The starting design is an 87-residue minibinder of three helices. Its target is a carboxypeptidase-like regulatory domain-containing protein from Pricia, possibly just one domain of it.

Target sequence: MKTVFLFVSLMLSMAAAAQSYGSVSGTIIDMEMNGEPLLFANIELKGAQKSAQTNLNGNFEIAEVDPGTYILAISFPGYETLEMPVKIEQNKRVSVQRELNAKSIDIGAALQAEGISKRQISGLVSSSSR

Starting binder: SDDNDDFLKKIKKALKRIIRALKRGADLDEIEQLVERLIRAIKDAEDKNDDDDDEDDEDFILELKQLVKQARRLKRYLKIIKILKSQ

Co-folded model of the target and the binder:
């Protein structure tokens, strides 16, 4: 019966359109600054070709991810990159809270920044007079 | 306002991290991208608050302008460092 075959085909098509995505979200904190939120951290979900950046509160989200296992890479210049496996399941949000650790001081780079004196660097980093 | 003070604190911390990244020998192009992101964030906040008659808003805008100057000075230093390294 052509009518029954068409109806079954339509039902299969509707089932194929069902939502199957998951997501990952989280917070990145700065171990050097006593656990303060890490703004502008780069978040990459390797294998899904998706990325995000942390906001002012150190938060990120990567949505609409196909189920599977991926590598979450968290990076910031001057900090050690953190990679961890994450398993994405349909209709679920994976939540992570991770810390980034600063790299060792590079003596060669400090010498090359000689044109930026200790005083000028202090002025650039100095808190407001508040 | 408390929101303006919180924003300033976060921006100052971001600038401090960028300076430390430079001291740690992080990639200069990545540092420059961070400085440009910081300047955009500061200028966006400045544009939202320009010419309001509130006295607190005036102090906030002045601090934002000072932070932009600091970030632009840092960007200039990065350019000099790149030139010195290209020899």
């Amino acid at each position: 019966m052509k009518t029954v075959f068409l109806f079954v085909s339509l039902m299969l098509s509707m089932a194929a359109a069902a939502q199957s995505y998951g997501s990952v979200s989280g917070t990145i904190i700065d171990m050097e600054m006593n656990g303060e939120p890490l703004l502008f951290a780069n978040i990459e979900l390797k294998g899904a070709q998706k990325s995000a950046q942390t906001n002012l509160n150190g938060n990120f989200e990567i949505a609409e991810v196909d189920p599977g296992t991926y590598i979450l890479a968290i990076s910031f210049p001057g900090y050690e990159t953190l990679e961890m496996p994450v398993k994405i399941e349909q209709n679920k949000r994976v939540s992570v809270q991770r810390e980034l650790n600063a790299k060792s001081i590079d003596i060669g780079a400090a010498l090359q920044a000689e044109g930026i004196s200790k005083r000028q660097i202090s002025g650039l980093v100095s808190s407001s007079s508040r | 306002s408390d929101d303006n003070d919180d924003f300033l604190k976060k921006i100052k911390k971001a600038l401090k991290r960028i300076i430390r990244a430079l001291k740690r020998g992080a990639d200069l192009d990545e540092i420059e991208q961070l400085v440009e992101r910081l300047i955009r964030a500061i200028k966006d906040a400045e544009d939202k608050n320009d010419d309001d008659d509130d006295e607190d808003d005036e102090d906030f805008i002045l601090e934002l302008k000072q932070l932009v100057k600091q970030a632009r000075r840092l960007k200039r230093y990065l350019k000099i460092i790149k030139i010195l390294k290209s020899q």

All structures and outcomes here are computed predictions, and none is measured at the bench.

The binder's first helix sets Lys13, Arg17, Arg20 and Arg24 against the target's acidic Glu36, Asp30 and Glu32. Its second helix lies across the target's Phe40, Phe76 and Pro77, and its third reaches the target's helical Leu124. Each mutant edits the incumbent, the best design so far, and is compared with it.

## Mutant 1

Arg20Leu replaces a salt bridge to target Glu32, and Ala21Leu enlarges a residue resting on target Pro77. Predicted affinity falls sharply, and no reliable pose emerges. Lost charge pairing or crowding at the proline could be responsible.

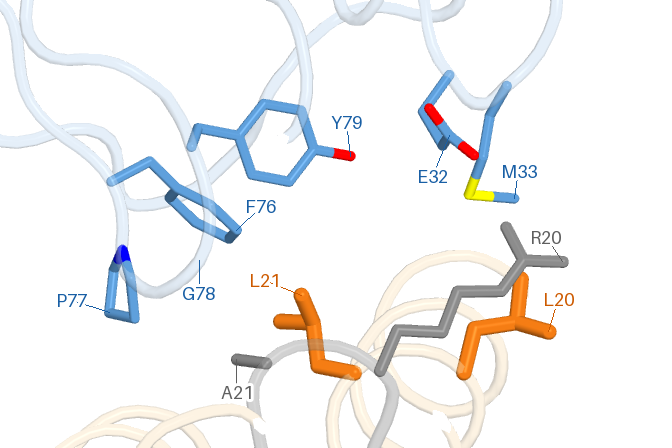
Arg20Leu and Ala21Leu near target Glu32 and Pro77, with old side chains gray, new ones orange and target residues blue. Here and below, any dashes link polar atoms that lie close in one sampled model; some don't hold up in repeat predictions, and the text doesn't count them.

## Mutant 2

Arg24Lys comes with Glu63Leu. Arg24 pairs with target Glu32, hydrogen-bonds to the Lys103 backbone and contacts Gly78, Ala102 and Ile105; Glu63 has no regular partner. The mutant scores far below the incumbent, its placement uncertain. Lysine keeps the charge but may not bridge several partners as arginine's branched tip does, though Glu63Leu could also contribute.

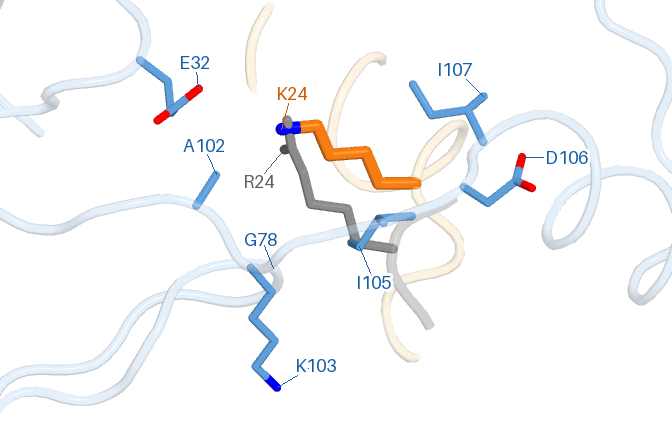
Arg24Lys among target Glu32, Gly78, Lys103 and Ile105.

## Mutant 3

Ala41Phe changes a second-helix residue with no lasting target contact. The edit is predicted to improve binding and is carried forward. The new ring lies against target Phe40 and Leu56, probably covering hydrophobic surface that alanine cannot reach. Binder Arg17 also gains target Tyr79, while the contacts from Ala21 to Pro77 and Arg24 to Gly78 fade.

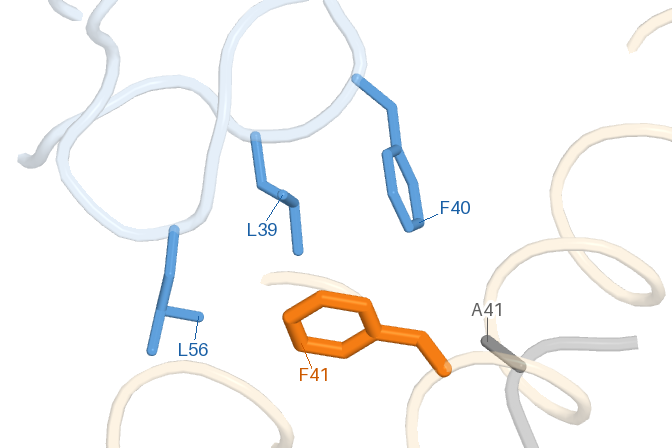
Ala41Phe beside target Leu39, Phe40 and Leu56.

## Mutant 4

Leu15His alters a residue outside the interface, and Gln70Glu one that grazes target Ser127 and Ser128. Predicted affinity is essentially unchanged, so the incumbent stays. Neither new residue engages the target, suggesting that the serine contacts matter little.

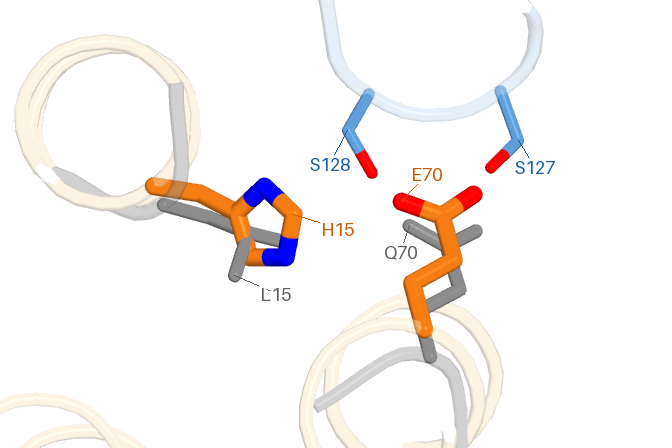
Gln70Glu and Leu15His, with target Ser127 and Ser128.

## Mutant 5

Lys10Pro is paired with Leu28Trp. Lys10 lies on target Leu56 and hydrogen-bonds to Asn57, while Leu28 has no steady partner. The pair is predicted to impair binding severely. Pro10 retains Leu56 but loses the hydrogen bond, and Trp28 reaches target Ile116. Proline may distort the first helix, although the two effects cannot be separated.

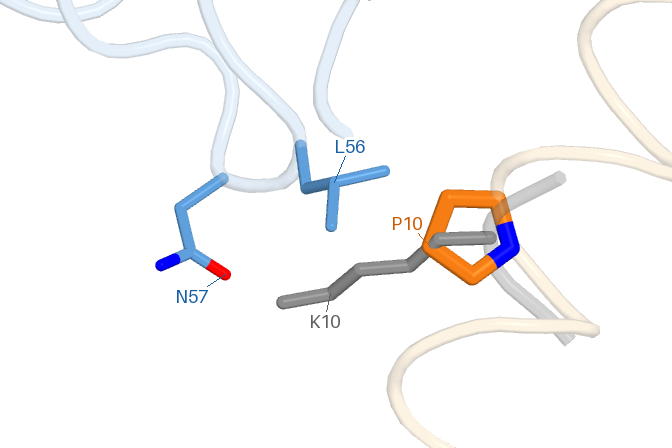
Lys10Pro next to target Leu56 and Asn57.

## Mutant 6

Lys10Leu alone edits the same neighbor of target Leu56 and Asn57. Predicted affinity is much lower, with no dependable pose. Leucine suits helices, so the likelier problem is losing a polar side-chain tip near the target's Asn57 and Glu36.

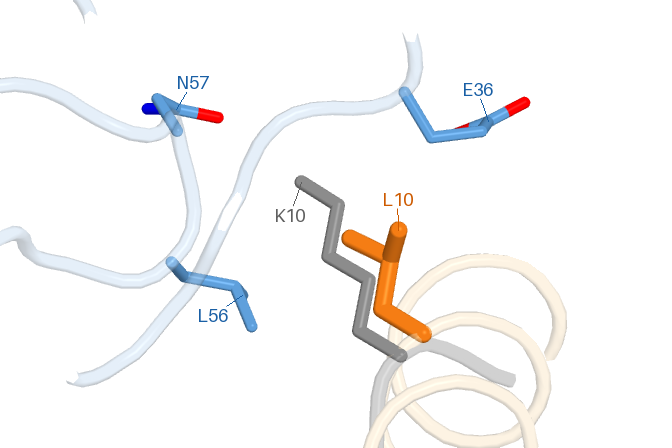
Lys10Leu with target Glu36, Leu56 and Asn57.

## Mutant 7

Lys16Thr and Gln70Lys replace residues that only brush the target, at Met33 and at Ser127 and Ser128 respectively. This mutant scores above the incumbent, and both edits are kept. Thr16 settles against Met33, Lys70 finds no steady partner, and binder Arg24 loses target Ala102. Threonine's compact side chain may fit the methionine better, but neither edit is tested alone.

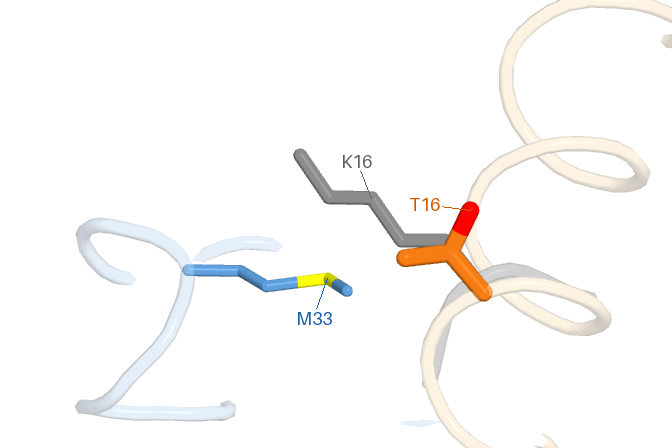
Lys16Thr beside target Met33.

## Mutant 8

Arg20Lys and Arg24Glu alter both salt bridges to target Glu32, along with Arg24's contacts to Lys103 and Ile105. Predicted affinity drops steeply, and the binder has no convincing placement. A glutamate facing Glu32 probably brings repulsion, which Lys20 may be unable to offset.

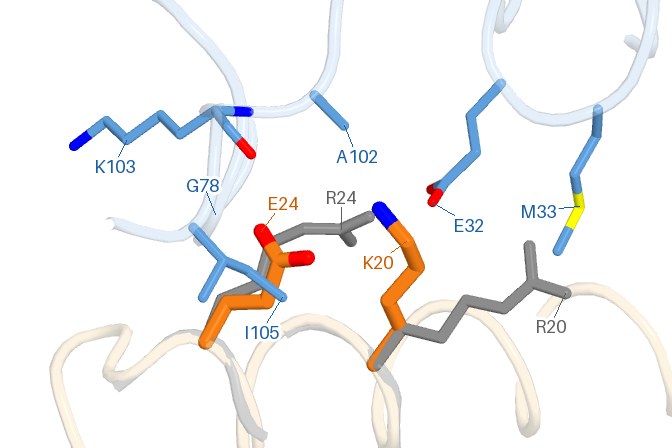
Arg20Lys and Arg24Glu near target Glu32, Lys103 and Ile105, with the mutant overlaid on the earlier pose.

## Mutant 9

Arg17Val accompanies Leu38Gly. Arg17 forms a salt bridge with target Asp30 and lies against the target's Met33, Leu38, Phe76 and Tyr79; the binder's own Leu38 rests on target Phe40. The edits are predicted to diminish binding greatly, leaving the pose unresolved. Both shorten contacting side chains, probably hollowing out the interface, and glycine may also loosen the second helix.

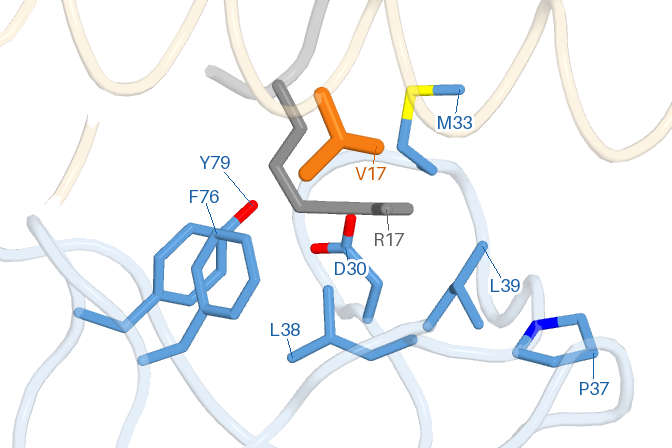
Arg17Val amid target Asp30, Met33, Leu38, Phe76 and Tyr79.

## Mutant 10

Ala21Asp and Leu38Tyr change a light contact with target Pro77 and a firmer one with Phe40. The result scores well below the incumbent. Asp21 meets target Tyr79 and Tyr38 spans Leu39 and Phe40, but binder Arg20 loses its salt bridge, Thr16 loses Met33 and Ala26 loses Pro77. A charge beside nonpolar residues, or the larger ring, may shift the binder.

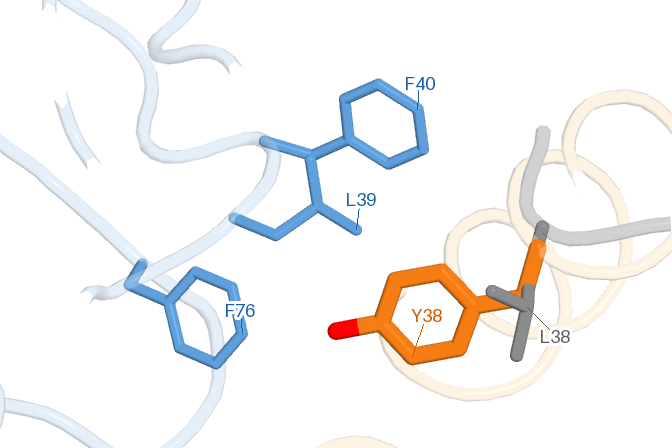
Leu38Tyr against target Leu39, Phe40 and Phe76.

## Mutant 11

Arg24Lys returns, now with Leu38Trp. Arg24 contacts target Glu32, Lys103 and Ile105, and binder Leu38 contacts Phe40. Predicted affinity falls a long way. Lys24 keeps only the Glu32 salt bridge, and Trp38 still meets Phe40. Binder Lys23 gains target Ile121 and Ser122, but Arg20's salt bridge and Thr16's contact disappear. As in mutant 2, charge alone seems insufficient at position 24, though tryptophan's bulk may share the blame.

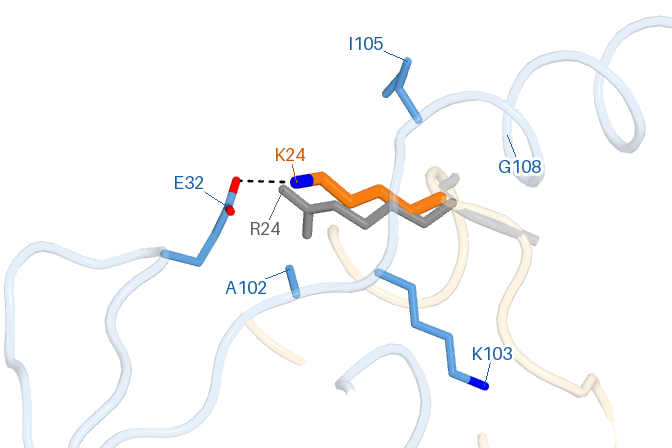
Arg24Lys near target Glu32, Lys103 and Ile105, with the old binder overlaid on the new pose.

## Mutant 12

Arg17Met edits the partner of target Asp30 and its nonpolar neighbors, while Ala21Leu enlarges the residue grazing Pro77. The combination is predicted to impair binding heavily, and no trustworthy pose results. Methionine offers length but cannot pair with Asp30, and leucine may be too large at position 21.

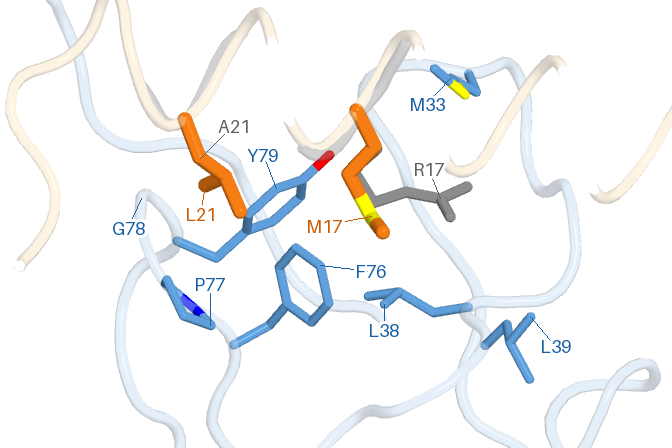
Arg17Met and Ala21Leu near target Met33, Phe76 and Pro77, with the mutant overlaid on the earlier pose.

## Mutant 13

Arg37Met replaces a residue that lies on target Phe40 and Gln53 and hydrogen-bonds to the latter. Predicted affinity holds about level, and the edit is not kept. Met37 touches both residues without the hydrogen bond, so neither that bond nor the positive charge appears essential.

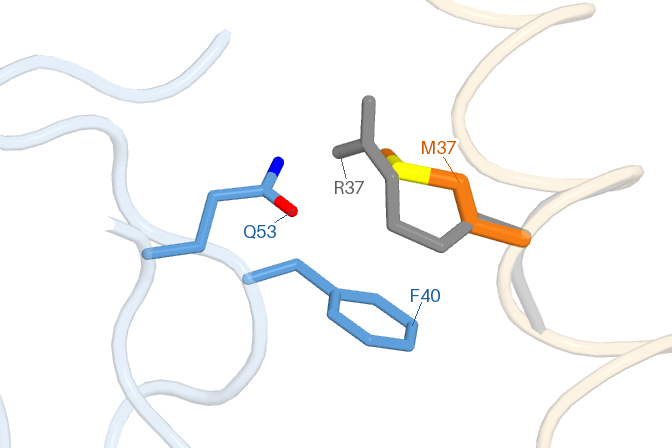
Arg37Met by target Phe40 and Gln53, with the old binder overlaid on the new pose.

## Mutant 14

Lys9Arg changes a residue with no regular partner, and Lys10Gln changes the one contacting target Leu56 and Asn57. Predicted affinity rises, making this the incumbent. Arg9 forms a salt bridge with target Glu36, and Gln10 hydrogen-bonds to Glu36 while keeping Leu56. Binder Phe41 gains target Leu39, though Arg17 loses Tyr79 and Glu30 loses Pro77. The pair probably benefits from surrounding Glu36. Read with mutant 6, this suggests that position 10 needs polarity rather than the Asn57 bond specifically.

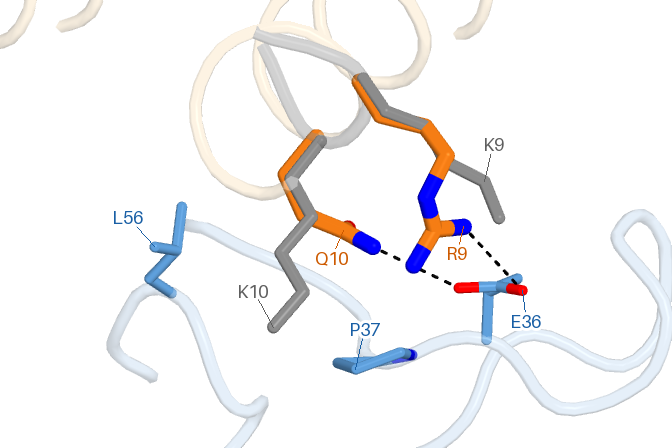
Lys9Arg and Lys10Gln near target Glu36, Pro37 and Leu56, with the old binder overlaid on the new pose.

## Mutant 15

Arg17Gln comes with Arg37Val. Arg17 pairs with target Asp30 and hydrogen-bonds to the Pro37 backbone amid nonpolar contacts; Arg37 touches target Phe40 and Gln53. The mutant scores far below the incumbent and lacks a credible pose. Since position 37 tolerates methionine, suspicion falls on the shorter, uncharged Gln17, although valine could also weaken the second helix.

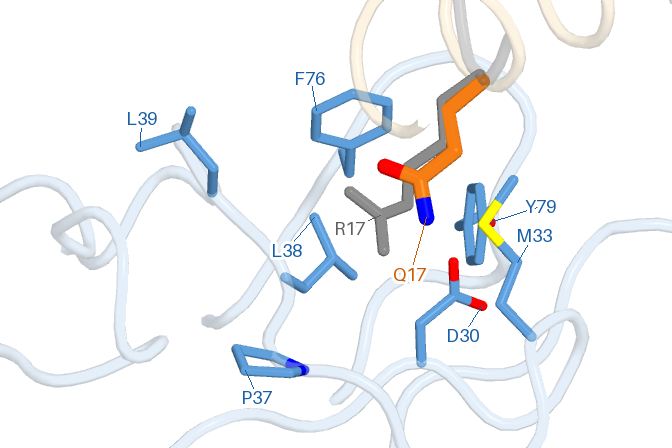
Arg17Gln near target Asp30, Pro37 and Phe76, with the mutant overlaid on the earlier pose.

## Mutant 16

Lys23Gln edits a residue lying on target Ile107 and Ile121, and Arg37Met revisits the contact with Phe40 and Gln53. The mutant scores about even with the incumbent, which stands. Met37 keeps both neighbors, Gln23 loses its own, and binder Lys13's salt bridge to Glu36 lapses. These lost contacts seem to contribute little here.

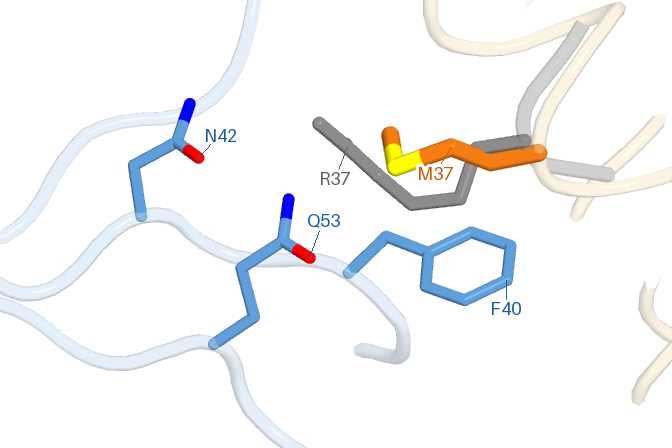
Arg37Met with target Phe40, Asn42 and Gln53.

## Mutant 17

Lys12Arg and Glu46Ile change two residues without steady target contacts. Predicted affinity barely moves, and neither is adopted. Both new side chains stay unengaged, which probably explains it, and a new contact between binder Ile81 and target Ile116 brings no evident benefit.

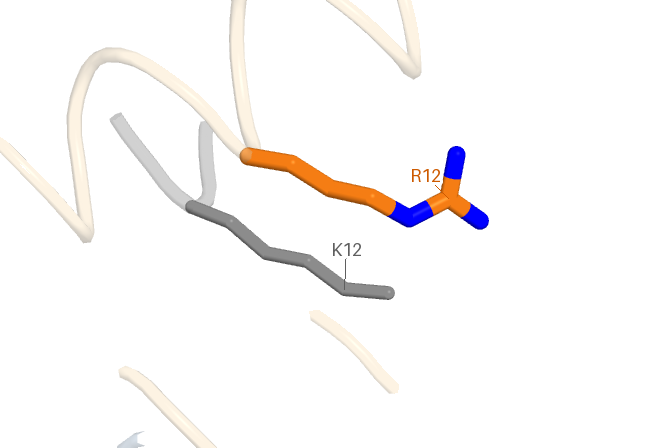
Lys12Arg, with no target residue close enough to draw.

## Mutant 18

Arg37Glu and Arg73Glu reverse two charges. Arg37 contacts target Phe40 and Gln53, while Arg73 skims Ser127, Ser128 and Ser129. The pair is predicted to leave binding much the same and is set aside. Glu37 still lies on Phe40 and hydrogen-bonds to Gln53; Glu73 has no partner. These uncharged target residues apparently accept either charge nearby.

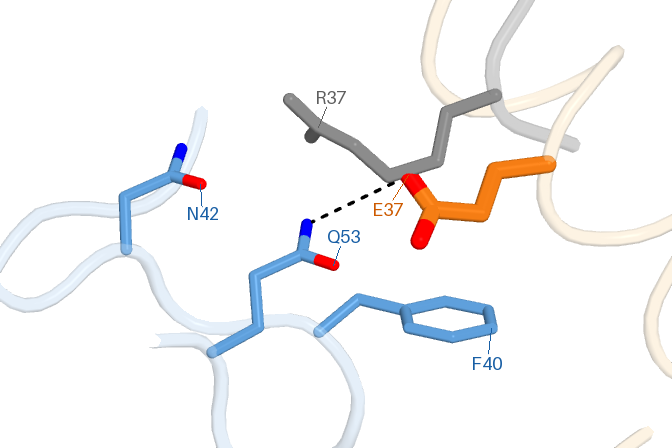
Arg37Glu facing target Phe40, Asn42 and Gln53.

## Mutant 19

Ala26Leu enlarges a loop residue on target Pro77, and Lys70Leu changes one with no steady contact. Predicted affinity is far lower. Leu26 meets target Gly78 instead, and Leu70 remains unengaged. Binder Glu30 regains Pro77, but Ala21 loses it, and Arg24 loses Gly78 and the Lys103 backbone bond. Extra bulk in the loop may pry this region away, though Lys70Leu cannot be excluded.

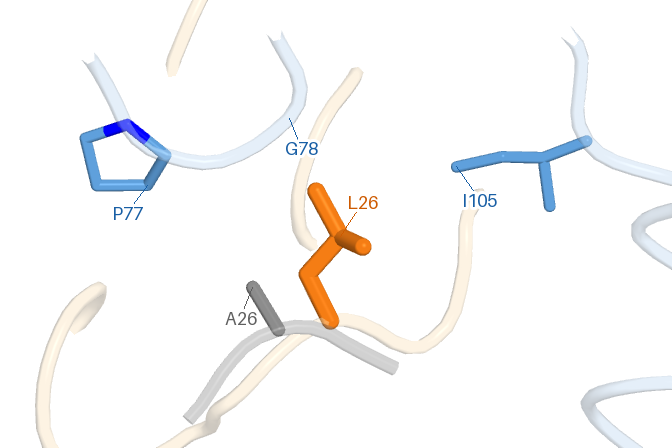
Ala26Leu near target Pro77, Gly78 and Ile105.

## The best design and what the target favors

Mutant 14 is the best overall, carrying Lys9Arg, Lys10Gln, Lys16Thr, Ala41Phe and Gln70Lys. It scores far above the starting design, and its interface is modelled with confidence.

Final binder: SDDNDDFLRQIKKALTRIIRALKRGADLDEIEQLVERLIRFIKDAEDKNDDDDDEDDEDFILELKQLVKKARRLKRYLKIIKILKSQ

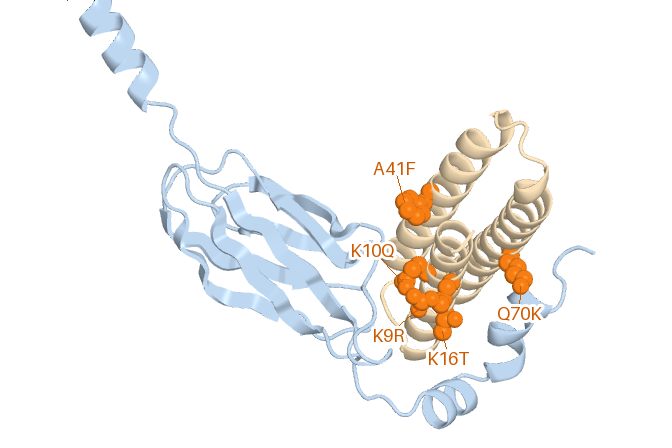
The whole final complex, with the target pale blue, the binder pale orange and side chains that differ from the start as orange spheres.

The predictions favor a first helix that matches the target's acidic residues: binder Arg17 at Asp30, and Arg20 and Arg24 at Glu32. Every mutant replacing one of these arginines has much lower predicted affinity, even with lysine, although each carries a second edit. Near target Glu36, the favored combination is Arg9 with a polar Gln10 that also covers Leu56.

On the second helix, the predictions favor hydrophobic coverage of target Phe40 by binder Leu34, Leu38 and Phe41. Phe41, which also reaches Leu39 and Leu56, is the only improvement isolated as a single edit. Position 37 accepts arginine, methionine or glutamate. Thr16 against target Met33 belongs to a favored pair with Lys70.

The predictions argue against leucine or proline at position 10, anything larger than alanine at positions 21 and 26 beside target Pro77, and glycine or large aromatics at binder position 38. Of these warnings, only leucine at position 10 is tested alone.